The surface that the binder covered lay mostly on helices of the target, a PIN domain-containing protein from Pseudomonadota, and extended over neighbouring loops. It mixed aromatic and aliphatic side chains with serines and charged residues.

Target sequence: MRVLLDTHVLLWTLADDQKLSGKARQLINNAAEVYVSAATFWEMAIKVSIGKLSVDLEEIREYCVESGFIELPVSSEHAIAVKDLEPHHRDPFDRLIVATAMTEPMKLLTADPIVAKYTSLAILI

The starting design, an 82-residue minibinder: QKLSDEEIEALLEQFHEFAEYMMEEAKKNPNLSKDNIIAAFLAFYDAFLEEFSAALGEAQYEEVEEELEAMVEEFIEDLKKQ

A model of the two together, with the target as the first chain:
Amino acid sequence: MRVLLDTHVLLWTLADDQKLSGKARQLINNAAEVYVSAATFWEMAIKVSIGKLSVDLEEIREYCVESGFIELPVSSEHAIAVKDLEPHHRDPFDRLIVATAMTEPMKLLTADPIVAKYTSLAILI
Amino acid sequence: QKLSDEEIEALLEQFHEFAEYMMEEAKKNPNLSKDNIIAAFLAFYDAFLEEFSAALGEAQYEEVEEELEAMVEEFIEDLKKQ
């Protein structure tokens, strides 16, 4: 099973955060491949720069490599698919990540029930 | 040229949506330094352009770069009006 992590799930996984359930940890550990979108790194970089997130982005990138997480580039196919999404969610990073999961396709681990409404590929953790 | 005109338009629209999101976040947090917001947006512009550089032909890259730079200038101008 190929799995895409949203930004919150990625951060919780790397921090070993207690918000990440045992079921979610098993899904990540048992996945054949775990992906992180380049859009997640864009989102984190912006939030760090404006003071909404306090992390070291280079450490996160290195930890992703060490954990075997695969960075997935944003493609034009991902971007085009965003326009077909229903307007449930206004966050452009979340919308792009959902579009990515749908076009690849792959499972999307998310804690956001609104994100889960977009596709049956979403696994609400 | 590797992308269609429609694909390029979708990329430019996506960048515009990110710019609008950042402007809305800036309005919600008026105590943030405008210089920091500008620096964050410029860093995002560089990362976005780099992400698609391999998929663009030389002429397409120049076209996208010019369009994105115009959006960056507009963003900075609008931010200073706050």

All structures and outcomes described here came from a structural model, and are plausible predictions that no experiment has checked. A script chose the mutations, and each mutant was built on and compared with the best design so far, called the incumbent. At the outset, the model could not place the binder on the target with confidence.

The first mutation, E51→I in binder helix 2, left the score essentially level. It exchanged a negative charge for a branched hydrocarbon, but neither version had a dependable position on the target, so there were no contacts to compare. The starting design remained the incumbent.

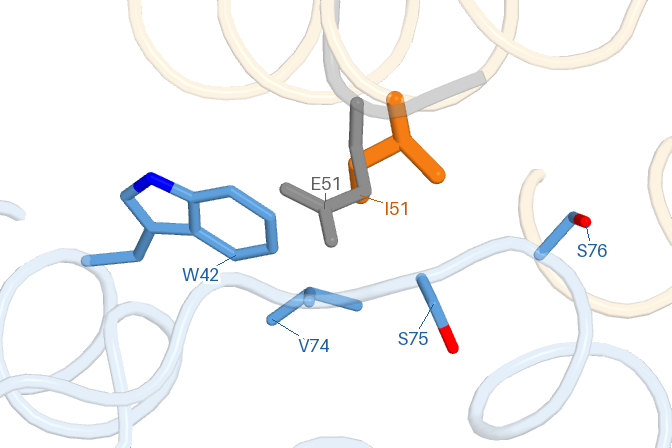
E51→I near target W42, V74, S75 and S76, with the old binder laid onto the new pose; the old side chain is gray, the new one orange and the target residues blue. Throughout, dashed lines are the polar contacts of just the one model drawn; the description keeps to bonds found in a majority of the models.

E7→Q, in binder helix 1, was inferior by the score and was dropped. Glutamine kept roughly the shape of glutamate while removing its charge. With the binder's placement still uncertain, the decline could not be traced to any interaction.

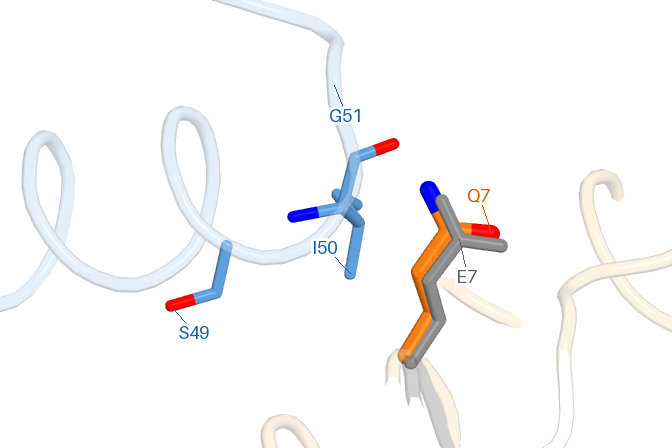
E7→Q with target S49, I50 and G51, the old binder laid onto the new pose.

Reversing a charge in helix 1 with K28→E made the design more likely to bind, by the model. The binder now took up a well-defined position, although E28 itself made no lasting contact with the target. A more suitable overall charge distribution may have helped, but direct contacts did not explain the gain. This mutant became the incumbent.

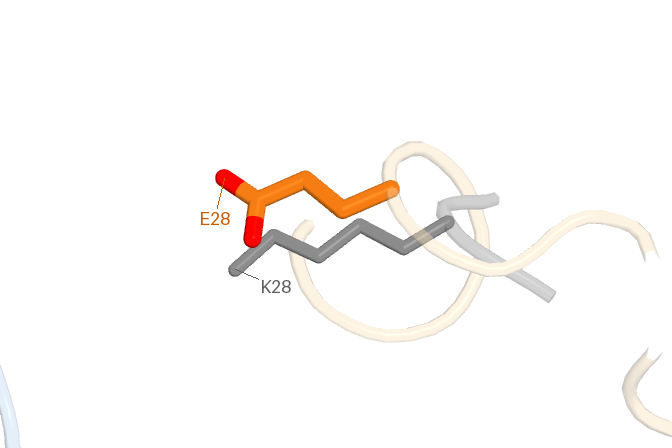
K28→E, with no target residue close enough to be drawn.

L32→V, in the binder loop after helix 1, was predicted to strengthen binding and was kept. Valine rested against target I50, as leucine had. Elsewhere, binder F18 reached target L96 and binder E25 came against target I50. The shorter side chain perhaps let helix 1 settle more closely while preserving the loop's hydrophobic contact.

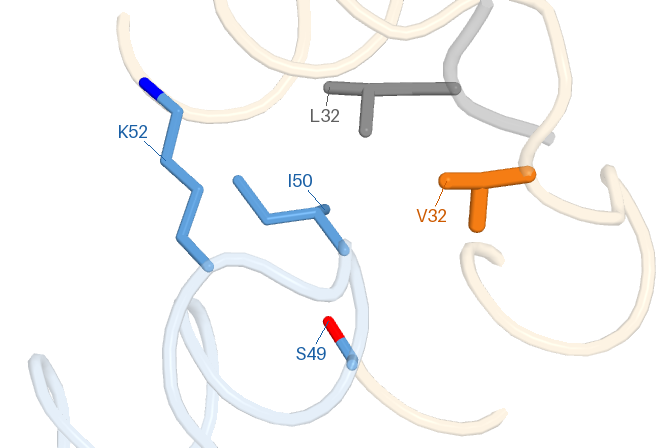
L32→V beside target S49, I50 and K52.

The neighbouring loop mutation N31→S was predicted to weaken binding, so N31 stayed. Neither asparagine nor serine engaged the target consistently. The cause may have lain in the loop's own shape, since the contacts offered no explanation.

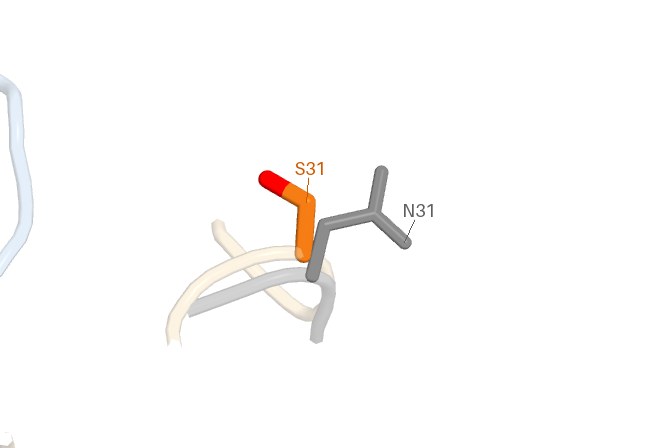
N31→S, with no target residue within drawing range.

A double mutant, A10→I in helix 1 with E77→A in helix 3, was inferior by the score. Binder A10 had sat against target A79 and I80, whereas isoleucine met target I80 and K83. Binder position 77 had no stable contact in either form. Binder E7 lost its hydrogen bond and packing with target S76, and binder E13 lost its salt bridge with target K83. New contacts, from binder Q14, A47 and F52 to target A79, W42 and S76 respectively, did not make up the difference. The bulkier residue at position 10 plausibly displaced the helix, though the two mutations were not separated. Neither was retained.

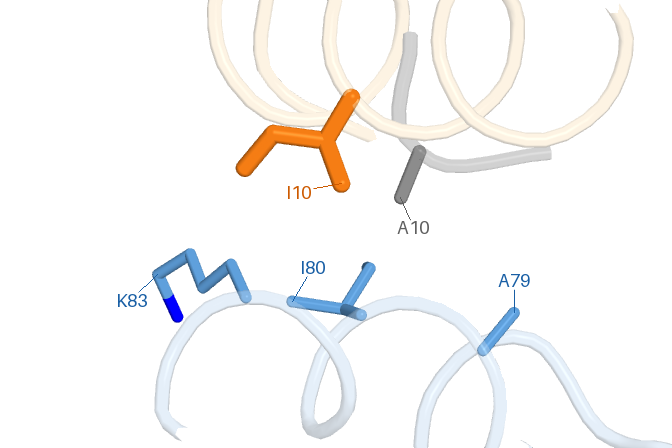
A10→I with target A79, I80 and K83.

Together, M22→I in helix 1 and N36→D in helix 2 proved superior by the score, and both entered the incumbent. Isoleucine maintained methionine's contact with target I46, and D36 just grazed target S49, where asparagine had made no regular contact. Binder A26 now lay against target I50, and binder N29 hydrogen-bonded to the backbone of target I50 and G51. Meanwhile, binder A10 left target A79 and binder E25 left target I50. A better fit around the end of helix 1 was a reasonable explanation, but the credit belonged to the pair.

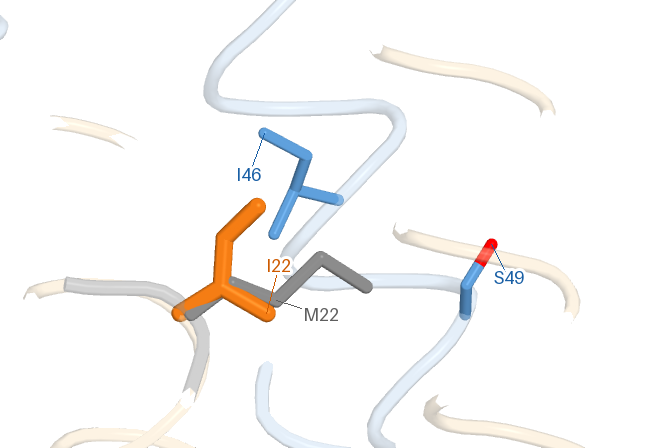
M22→I with target I46 and S49.

With Y21→D and I22→L, both in helix 1, the design was far less likely to bind, by the model, and it no longer had a reliable placement. Binder Y21 had hydrogen-bonded to target D91 and lain against target D91, P92 and F93, while binder I22 had touched target I46. Aspartate removed the aromatic ring and would have put a negative charge near another one. That seemed the likelier cause, although the differently branched leucine could have contributed. The incumbent stood.

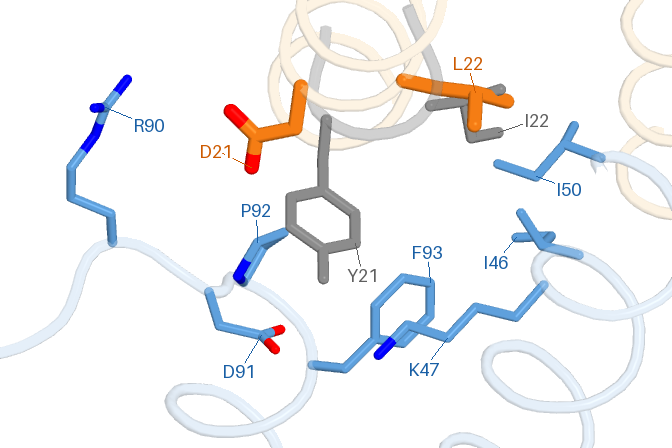
Y21→D and I22→L laid onto the earlier design's pose, near target I46, I50, D91, P92 and F93.

L12→I in helix 1 made no appreciable difference to predicted binding. Neither isomer had a persistent contact with the target, which was consistent with the tolerance of this swap. Binder E25 gained packing against target K52 without evident benefit, and the mutation was not adopted.

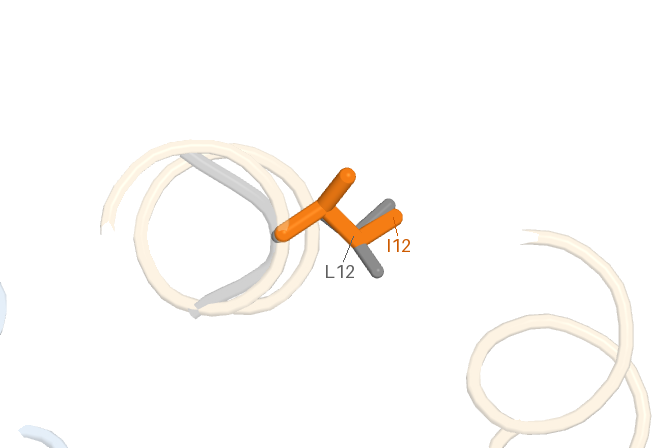
L12→I, with no target residue near enough to appear.

Combining E25→A in helix 1 with F48→W in helix 2 was predicted to weaken binding greatly. Binder E25 had formed a salt bridge with target K52, whereas the short, uncharged alanine only brushed target I50 and K52. At binder position 48, tryptophan contacted target W42 just as phenylalanine had. Binder Q14 gained packing and a backbone hydrogen bond at target A79, but binder F18, Y21 and A26 lost their packing against target L96, D91 and I50 respectively. The missing charge pair, the larger ring or both could have been responsible, and both mutations were discarded.

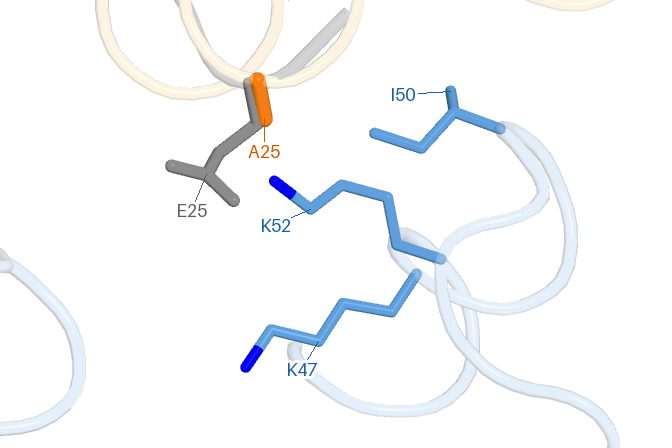
E25→A with target K47, I50 and K52.

The mutant E28→L was far inferior by the score. Although binder E28 had shown no lasting contact when first introduced, it formed a salt bridge with target K52 in the current incumbent. Leucine could not supply that charge and found no stable partner. Binder N29 also lost its hydrogen bonds to the backbone of target I50 and G51, leaning on target K52 instead, and binder A26 parted from target I50. The glutamate therefore appeared to help hold this whole end of the helix in place. It was kept.

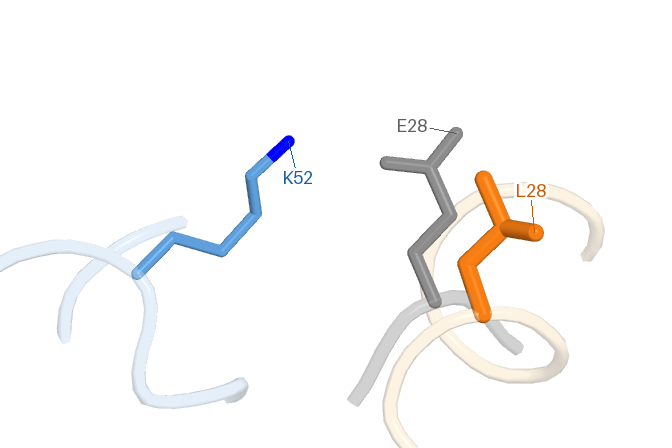
E28→L beside target K52.

F18→I with I22→F, which moved an aromatic ring one turn along helix 1, was predicted to strengthen binding. Binder I18 retained contact with target W42, P92 and F93 but did not reach target L96, and binder F22 stayed on target I46. Earlier in the helix, binder A10 gained target A79, and binder Q14 gained target A79 and V82. Farther along, binder Y21 and A26 lost packing with target D91 and I50 respectively, and binder N29 lost its hydrogen bond to the target I50 backbone. The pattern suggested that the helix had rocked slightly toward its N-terminal half. The pair was carried forward, with the share of each mutation unresolved.

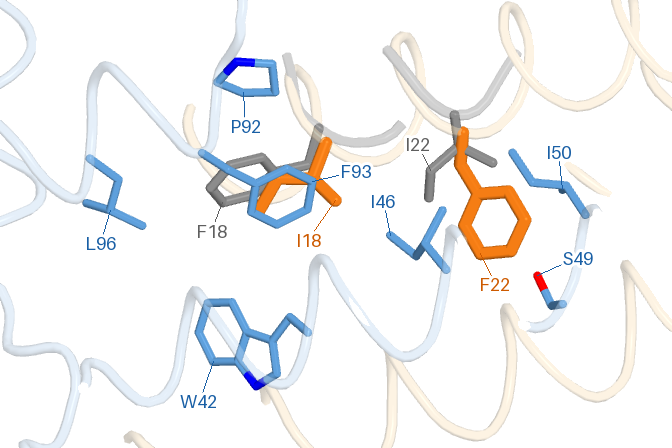
F18→I and I22→F among target W42, I46, P92, F93 and L96.

By the model, a mutant carrying E7→D in helix 1 and N29→L in the loop was much less likely to bind, and its position on the target became uncertain. Binder E7 had hydrogen-bonded to target S76 and lain along target S76 and I80. Binder N29, in this incumbent, only skimmed target I50 and K52. Aspartate kept the charge but may have been too short for the hydrogen bond, while leucine removed a polar group and may have disturbed the loop. The effects could not be told apart, and neither mutation survived.

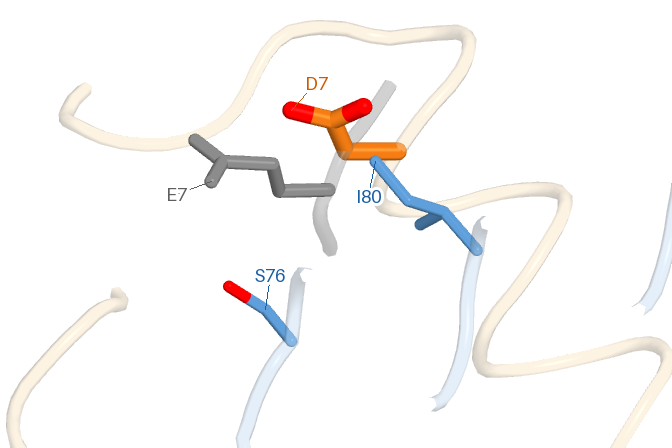
E7→D with target S76 and I80.

Placing two phenylalanines in helix 1, through A10→F and I18→F, gave a design far inferior by the score, which the model could not dock convincingly. Binder A10 had fitted against target A79 and I80, and binder I18 against target W42, P92 and F93. Earlier incumbents had held a defined position with F18, so suspicion fell mainly on the large ring at position 10. That inference agreed with the A10→I mutant, although position 10 had not been changed alone. The incumbent was unchanged.

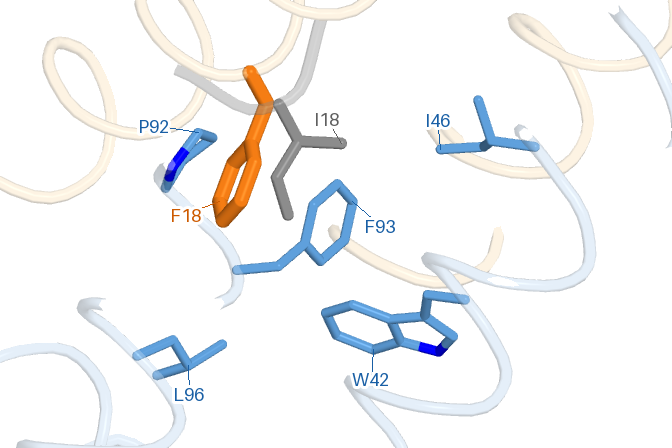
I18→F with target W42, I46, P92, F93 and L96.

F22→I in helix 1, accompanied by A43→N in helix 2, was superior by the score and gave a new incumbent. Binder position 22 still contacted target I46, and binder position 43 had no consistent contact before or after. Binder A26 returned to target I50, binder N29 regained its hydrogen bond to that residue's backbone, and binder F44 reached target I46, while binder E25 left target I50. The same A26 and N29 contacts had appeared when isoleucine first occupied position 22, suggesting that its compact shape let the helix end approach the target. A contribution from N43 could not be excluded.

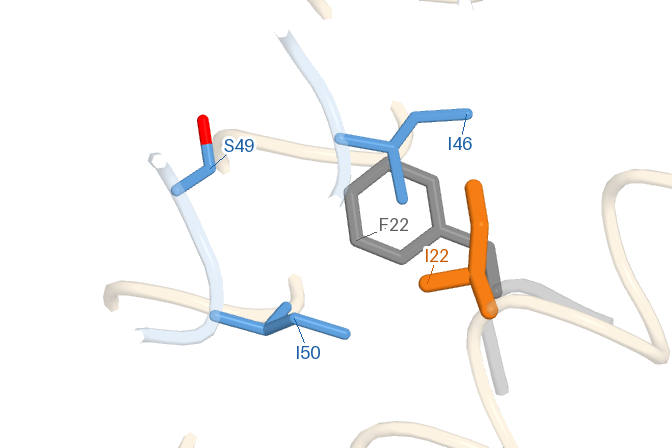
F22→I with target I46, S49 and I50.

On its own, F48→W was predicted to weaken binding, and it was rejected. Either ring contacted target W42, and in the mutant binder F52 did so too. On helix 1, however, binder E7 lost its hydrogen bond and packing with target S76, and binder A10 lost target A79. The larger indole seemed to have shifted the binder at the expense of those contacts. It might likewise have caused part of the earlier decline alongside E25→A.

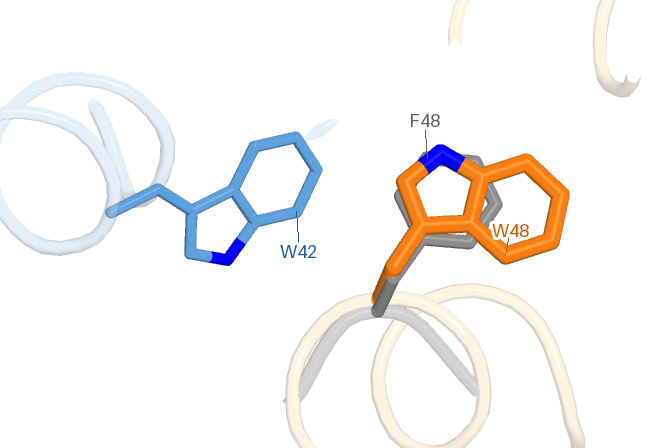
F48→W against target W42.

The single mutation I18→F left the design less likely to bind, by the model, so isoleucine remained. Phenylalanine touched target W42, P92 and F93, as isoleucine did, and added target L96. Contacts alone thus did not account for the result, and the smaller side chain may simply have fitted with less strain. The decline was milder than with A10→F included, which supported the suspicion about position 10, though the backgrounds differed.

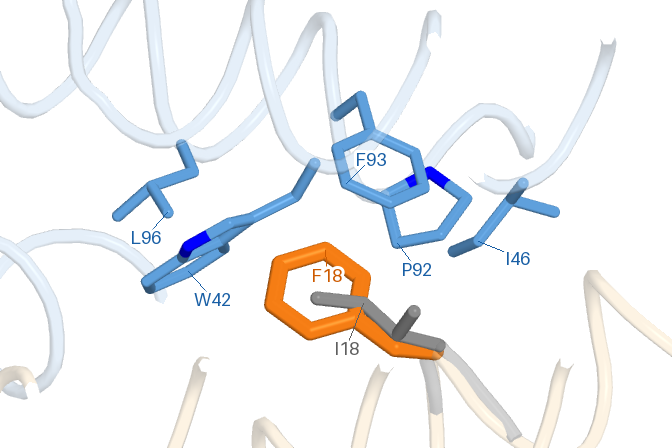
I18→F amid target W42, I46, P92, F93 and L96.

The best design overall was the incumbent produced by F22→I and A43→N. Relative to the start, it carried F18→I, M22→I, K28→E, L32→V, N36→D and A43→N. It was far superior by the score, and its interface was predicted with confidence.

Final sequence: QKLSDEEIEALLEQFHEIAEYIMEEAKENPNVSKDDIIAAFLNFYDAFLEEFSAALGEAQYEEVEEELEAMVEEFIEDLKKQ

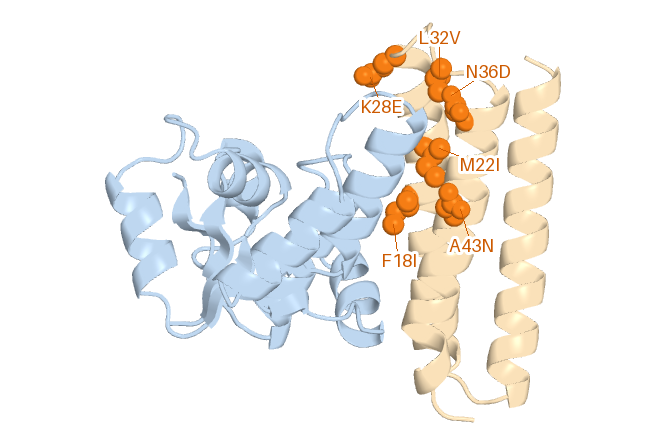
The whole final complex, with the target pale blue, the binder pale orange and the side chains that differ from the start as orange spheres.

The predictions favored a binder that laid helix 1 across the target's hydrophobic surface with side chains of well-matched size. At the centre, these were isoleucine at binder position 18 against target W42, P92 and F93, isoleucine at 22 against target I46, and the aromatic binder Y21 over target P92 and F93. Near the start of the helix, the favored designs kept binder E7 hydrogen-bonded to target S76, a small binder A10 against target A79 and I80, and binder Q14 along target A79 and V82.

At the other end, the model favored acidic binder residues at 25 and 28 facing target K52, compact binder A26 and V32 against target I50, and a polar binder N29 reaching the backbone of target I50 and G51. Helix 2 completed the interface, with binder F44, F48 and E51 around target W42, binder E51 also hydrogen-bonding to the target V74 backbone, and binder F52 against target V74 and S75.

The clearest things to avoid, each tested alone, were phenylalanine at binder position 18, tryptophan at 48, leucine in place of the charge at 28, serine at 31 and, in the starting design, glutamine at 7. Paired mutations also cast doubt on bulk at 10, aspartate at 7 or 21, alanine at 25 and leucine at 29. On this surface, a larger side chain that touched more of the target did not necessarily improve predicted binding.